# Side-chain edits in a minibinder for a DUF433 protein

The target is a DUF433 domain-containing protein from the Terrabacteria group.

Target sequence: MPRSVPVSVRLKAETYRLARELARRTSRPLSAIVSELAEEAFRMRRHPGIAFAGPPGDRRARVEGTGLDVWEVIAVYRACREDIDRTRRVLEHVTPRQIEAALRYCRAYPEEIDALVAENERSREEWERLYPHLAPLSG

Starting binder, 68 residues: MELEELPLPFKSIVQIQNFLLLLFGNDAEIKIKYKEDGSFKITVTDPERGKIVVFIYEDGKLYLEETT

Predicted starting complex, target first:
């Protein structure tokens, strides 16, 4: 695995104060905060239509304007047999261009997206345990 | 089939989709639309019964809005 590369930077006073406050609030080193923000900024530049959202320490790539994280779009896309038109029938507000942006991001960061998809899976047994009275029995 | 507000919040729109497919069957048609107020409108078409059921998802909770 490539290791990180140390770099020295100068921050404007206000930028420093904001980063320091975020570091304190999240109990994370200042260097980790700056590194995370820089990574997100470069990813956004390379991936038009992708932004980052979520609380500190739990930032996720999001398809701008859709209310959906990239991994959510990818999960639906895979469930739709990897067909953009089928995906759009489920995600009514999402354009083909937005689905394509999510796909390109996923190709660039597949381990990140696959981990999120896997983390959010639930088995049939887990669903039945959580909602036993709502199991789909024909009436 | 009627839904009540559930005590366990959903963690993502994908979990809601999977739950609704379990409830209405895998051949149900589910449409998800993000609204300007930050909520989602979720429309389920039950092809066997010819029913349309509409939910609102907001703040981790799913609400039944209407059926046909």
């Amino acid at each position: 695995m490539p290791r990180s590369v140390p770099v020295s930077v100068r921050l404007k006073a206000e930028t420093y104060r904001l980063a320091r406050e975020l570091a304190r609030r999240t109990s994370r080193p200042l260097s980790a905060i700056v590194s995370e923000l820089a990574e997100e900024a470069f990813r956004m530049r390379r991936h038009p239509g992708i932004a980052f959202a979520g609380p500190p320490g739990d930032r996720r790539a999001r398809v701008e304007g859709t209310g959906l994280d990239v991994w959510e779009v990818i999960a639906v896309y895979r469930a739709c047999r990897e067909d953009i038109d089928r995906t759009r029938r489920v995600l009514e507000h999402v354009t083909p261009r937005q689905i394509e942006a999510a796909l390109r991001y996923c190709r660039a960061y597949p381990e990140e997206i696959d981990a999120l998809v896997a983390e959010n899976e639930r088995s049939r047994e887990e669903w039945e345990r959580l909602y036993p009275h709502l199991a789909p029995l024909s009436g | 089939m009627e839904l009540e507000e559930l005590p366990l919040p959903f963690k993502s729109i994908v979990q809601i989709q999977n739950f609704l497919l379990l409830l209405f069957g895998n051949d149900a048609e589910i449409k998800i639309k993000y609204k300007e107020d930050g909520s989602f409108k979720i429309t389920v078409t039950d092809p066997e019964r010819g029913k349309i059921v509409v939910f609102i998802y907001e703040d981790g909770k799913l609400y039944l809005e209407e059926t046909t």

Every structure here is a computed model, and every binding outcome is a prediction drawn from such models rather than a measurement.

## Step 1: I32→V + F40→Y

Predicted affinity following I32→V + F40→Y turns out lower than for the starting binder, which remains the reference, the best design so far.

On the binder's first strand, V32 keeps the backbone hydrogen bonds to target V90, E92 and H93 but loses side-chain contact with V90. On the second strand, F40 rests against target G67 and L68, whereas Y40 hydrogen-bonds to the G67 backbone and leaves L68. The new bond may be poor compensation for lost nonpolar contact.

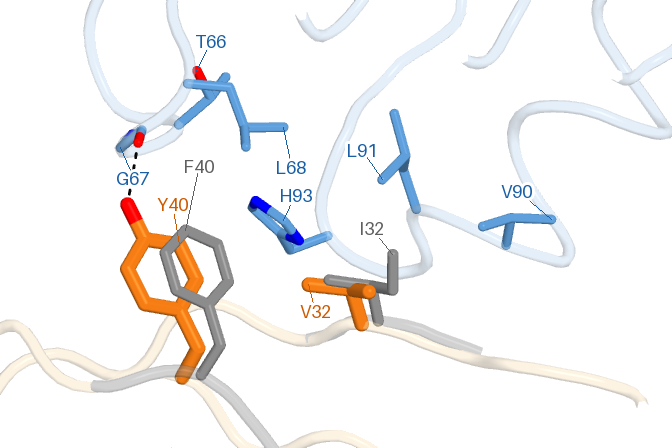
I32→V + F40→Y near target G67, L68, V90 and L91, with old side chains gray, new ones orange and target residues blue. Dashes in these pictures mark polar contacts in a single prediction; only those that persist from model to model count as bonds in the text.

## Step 2: K33→S + F40→Q

Introducing K33→S + F40→Q into the binder sharply decreases its predicted affinity.

The variant has no reliably modeled placement on the target. Binder K33 only grazes target E92 and H93, so the likelier cause is putting a polar amide where F40 covers G67 and L68, though neither edit is tested alone.

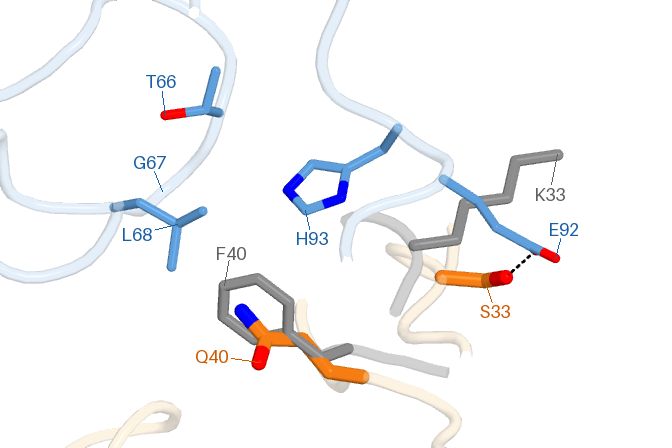
K33→S + F40→Q near target G67, L68, E92 and H93.

## Step 3: P9→K

When introduced into this binder, P9→K improves predicted binding, and the variant becomes the reference.

Neither proline nor lysine at this loop position touches the target consistently, and binder F19 loses its contact with target L134. The contacts do not explain the gain.

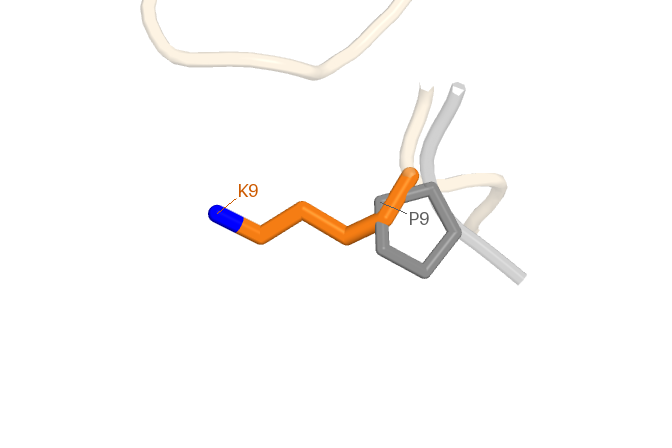
P9→K, with no target residue close enough to be drawn.

## Step 4: I32→E

With I32→E, predicted binding goes down steeply.

Binder I32 lies against target L91 while its backbone pairs with V90 and E92. With glutamate, the complex can no longer be modeled with confidence. A carboxylate is costly to strip of water, and this nonpolar spot probably offers little in return.

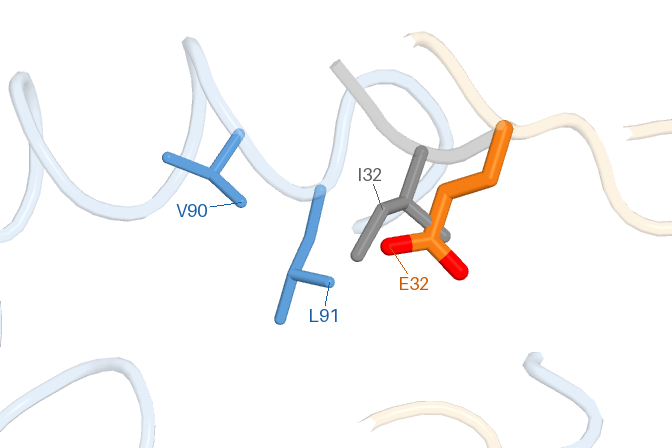
I32→E near target V90 and L91.

## Step 5: K11→T + F40→V

K11→T + F40→V makes the binder bind the target far worse in the prediction.

No dependable bound arrangement emerges. Binder K11, in a loop, has no lasting target contact to lose, which casts suspicion on position 40. Valine is nonpolar but may be too short to cover target G67 and L68 as phenylalanine does.

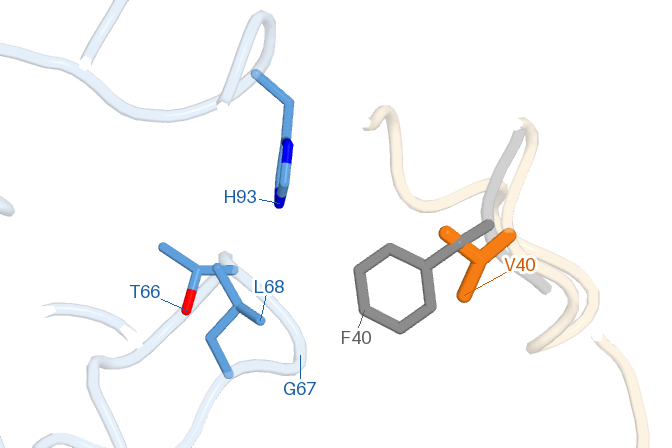
F40→V near target T66, G67, L68 and H93.

## Step 6: I13→M + L22→F

Computed affinity following I13→M + L22→F turns out lower.

Both positions lie in the binder's helix. M13 retains contact with target L68 and the backbone hydrogen bond to E72, but no longer nestles against E72. F22 trades leucine's contact with target P136 for one with E128, plausibly a poorer neighbor for a nonpolar ring. Either edit could be responsible.

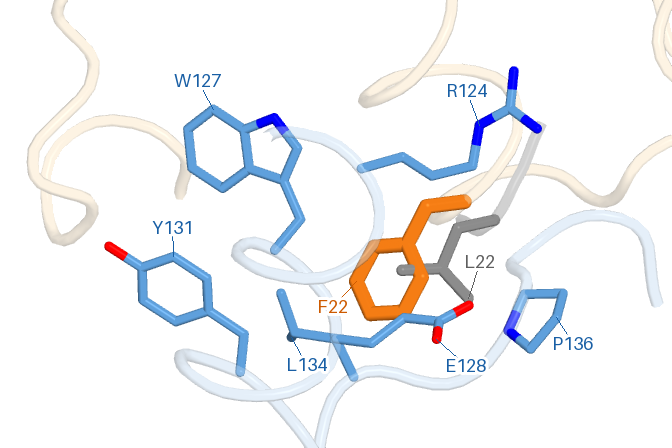
L22→F near target W127, E128, L134 and P136.

## Step 7: L22→E + L23→I

Introducing L22→E + L23→I decreases the binder's expected affinity.

Binder E22 gives up target P136 and brings a negative charge close to target E128. Next along the helix, I23 keeps leucine's contact with target L134 and adds A135. Repulsion between the glutamates is the more natural explanation.

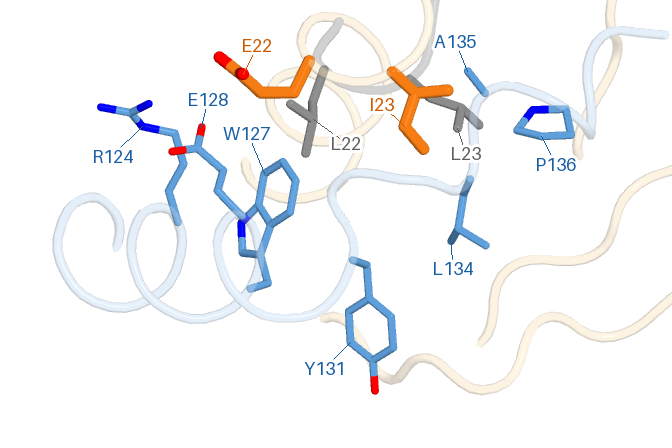
L22→E + L23→I near target E128, L134, A135 and P136.

## Step 8: Q15→L + F40→A

In this binder, Q15→L + F40→A severely impairs predicted binding.

The binder's position on the target becomes uncertain. Its helix residue Q15 only brushes target N120 and W127, while alanine at 40 removes the whole ring that covers G67 and L68. Different partners have now accompanied each replacement of F40, and the recurring losses suggest that the ring matters.

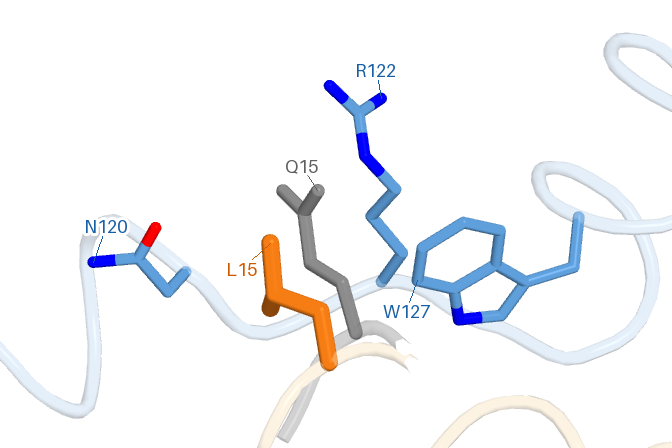
Q15→L near target N120, R122 and W127.

## Step 9: S12→V + V14→N

With S12→V + V14→N, predicted binding falls a long way.

In the reference, binder S12 sits just before the helix against target W71 and E72, and V14 meets both of these and A75. The variant yields no trustworthy model of the complex. Valine may crowd the serine's place, or asparagine may be too polar beside W71 and A75.

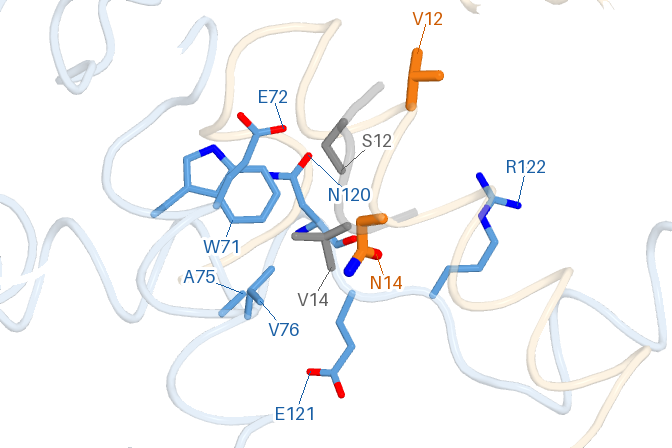
S12→V + V14→N, laid onto the earlier design's pose, near target W71, E72, A75 and V76.

## Step 10: L23→Y + K31→R

L23→Y + K31→R makes the binder bind better in the model, and both edits pass into the reference.

Binder position 23 shifts its contact from target L134 to L137, and L22 loses P136. On the first strand, K31 simply rests against target E92, whereas R31 also forms a salt bridge with it. Arginine's broad guanidinium group suits a carboxylate, but tyrosine's new contact may contribute as well.

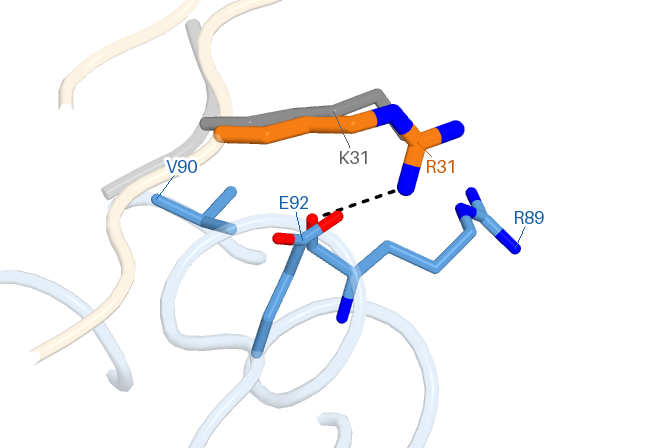
K31→R near target R89, V90 and E92.

## Step 11: L22→W + Y34→R

Predicted affinity following L22→W + Y34→R turns out higher, and the pair is carried into the reference.

Binder L22 touches only target L134, while W22 spreads across R124, W127, L134, A135 and P136. The large indole seems to span a surface that neither leucine nor phenylalanine covers. On the first strand, R34 keeps tyrosine's contacts with target T66, G67 and H93, including the backbone hydrogen bond to H93, and replaces simple contact with G65 by a hydrogen bond to its backbone.

Binder L8, Y23 and F40 also gain contacts with target Y131, A135 and H93, respectively. The credit cannot be divided between the edits.

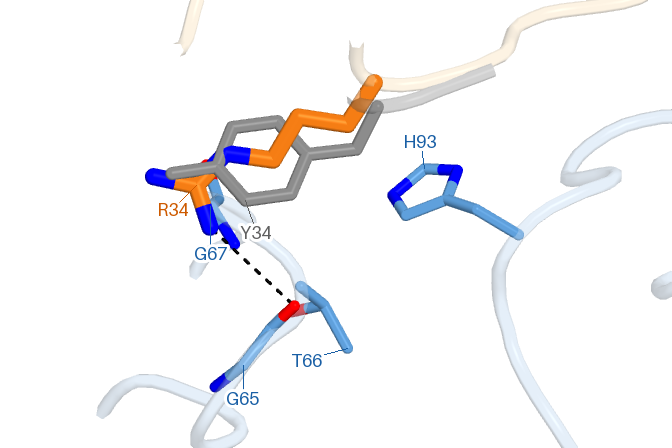
Y34→R near target G65, T66, G67 and H93.

## Step 12: M1→L + I32→V

Introducing M1→L + I32→V leaves predicted affinity essentially unchanged, so the reference stands.

The binder's first residue makes no regular target contact in either form. V32 preserves the backbone pairing with target V90 and E92 and the contact with L91. Binder I13 loses its packing against target E72 at no evident cost. Valine's apparent tolerance here suggests that F40→Y caused the loss in step 1, although the reference has since changed.

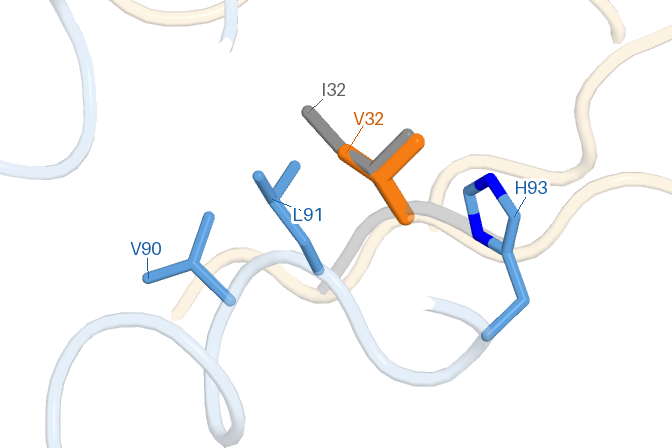
I32→V near target V90, L91 and H93.

## Step 13: L6→I + L8→V

When introduced into this binder, L6→I + L8→V impairs predicted binding.

In the binder's opening loop, V8 still touches target Y131, and I6 now joins it. Farther away, binder W22 loses target A135 and meets E128. The shorter valine may fit Y131 less well or shift the neighboring helix, but the contacts give no clear answer.

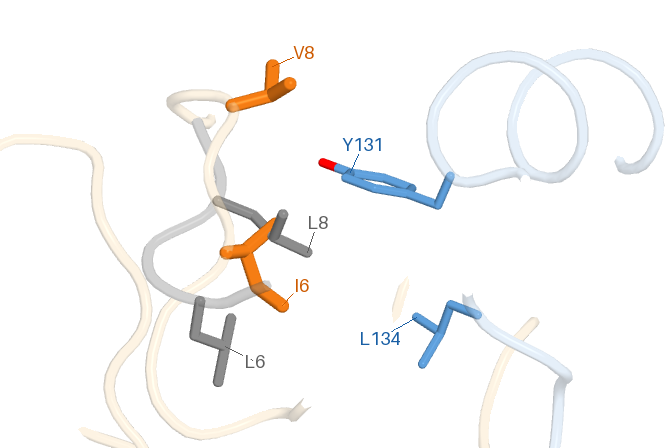
L6→I + L8→V near target Y131 and L134.

## Step 14: L6→I

With L6→I alone, predicted binding stays about level, and the reference is kept.

Neither side chain at binder position 6 engages the target consistently. The loss in step 13 therefore probably comes from L8→V, by itself or in combination with I6.

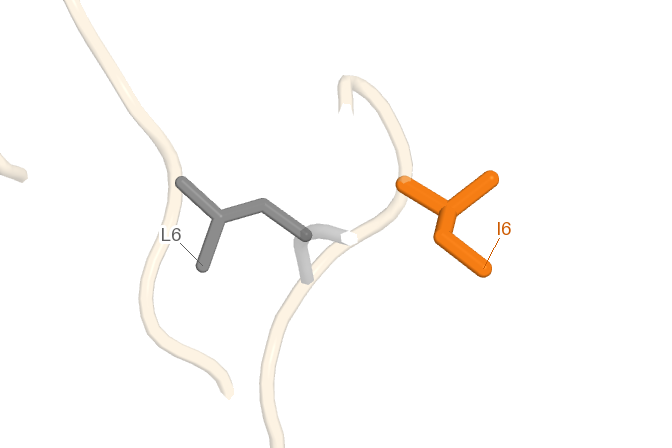
L6→I, with no target residue close enough to be drawn.

## Step 15: Q17→M + I32→V

Q17→M + I32→V makes little difference to how well the binder is expected to bind, and is not retained.

In the binder's helix, Q17 only skims target V76 and V90, while M17 settles against both. V32 again keeps its backbone pairing and its contact with target L91, and binder I13 again loses packing against E72. A chemically sensible new contact need not bring a predicted gain.

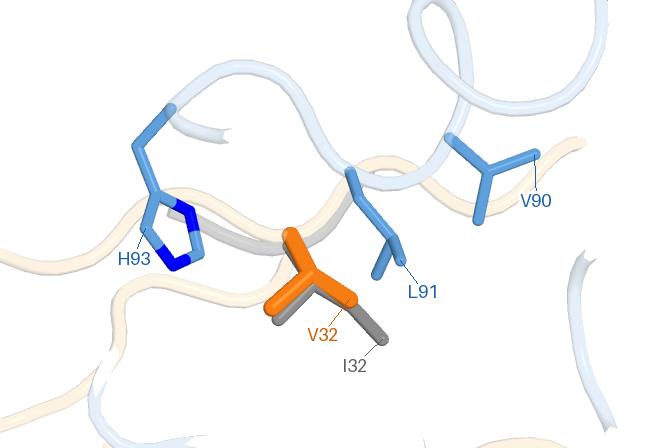
I32→V near target V90, L91 and H93.

## Step 16: F10→P + N18→Q

Modeled affinity following F10→P + N18→Q turns out lower.

Binder F10 reaches from the loop to target W127, a contact that proline cannot sustain. In the helix, Q18 touches W127 where asparagine does not, but an amide is probably a poor substitute for an aromatic partner. Binder I13 also loses packing against target E72, though that change appears harmless in steps 12 and 15.

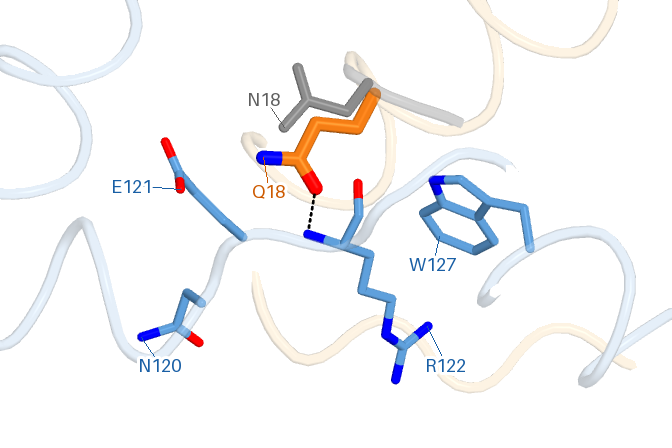
N18→Q near target N120, R122 and W127.

## The resulting binder

The best design is the reference from step 11, carrying P9→K + L22→W + L23→Y + K31→R + Y34→R. It is predicted to bind far better than the starting binder, and its interface is modeled with confidence.

Final sequence: MELEELPLKFKSIVQIQNFLLWYFGNDAEIRIKRKEDGSFKITVTDPERGKIVVFIYEDGKLYLEETT

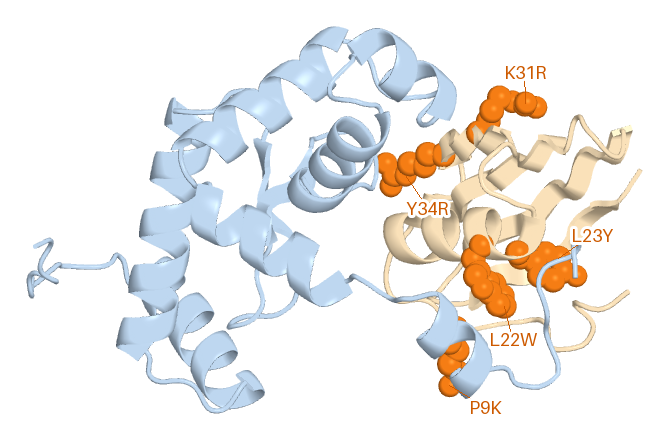
The whole final complex, with the target pale blue, the binder pale orange and side chains that differ from the start as orange spheres.

## What the target wants

The predictions favor a binder strand whose backbone pairs with target V90 and E92, with isoleucine or valine at binder position 32 against L91. Nearby they favor phenylalanine at 40 over target G67 and L68, and arginines at 31 and 34 for the E92 side chain and the G65 backbone. Each arginine is supported only as part of a pair of edits.

Around the binder's helix, the favored arrangement sets small S12 and nonpolar I13 and V14 against target L68, W71, E72 and A75. Aromatic binder residues cover the target's C-terminal region: F10 and F19 at W127, W22 from R124 to P136, and Y23 and F24 at L137. Binder L8 meets target Y131, and lysine is preferred to proline at 9 for reasons the contacts leave open.

The predictions argue most directly against glutamate at binder position 32. Paired edits also warn against replacing F40 or F10, shortening L8, changing S12 and V14 together, and placing an acid at 22 beside target E128.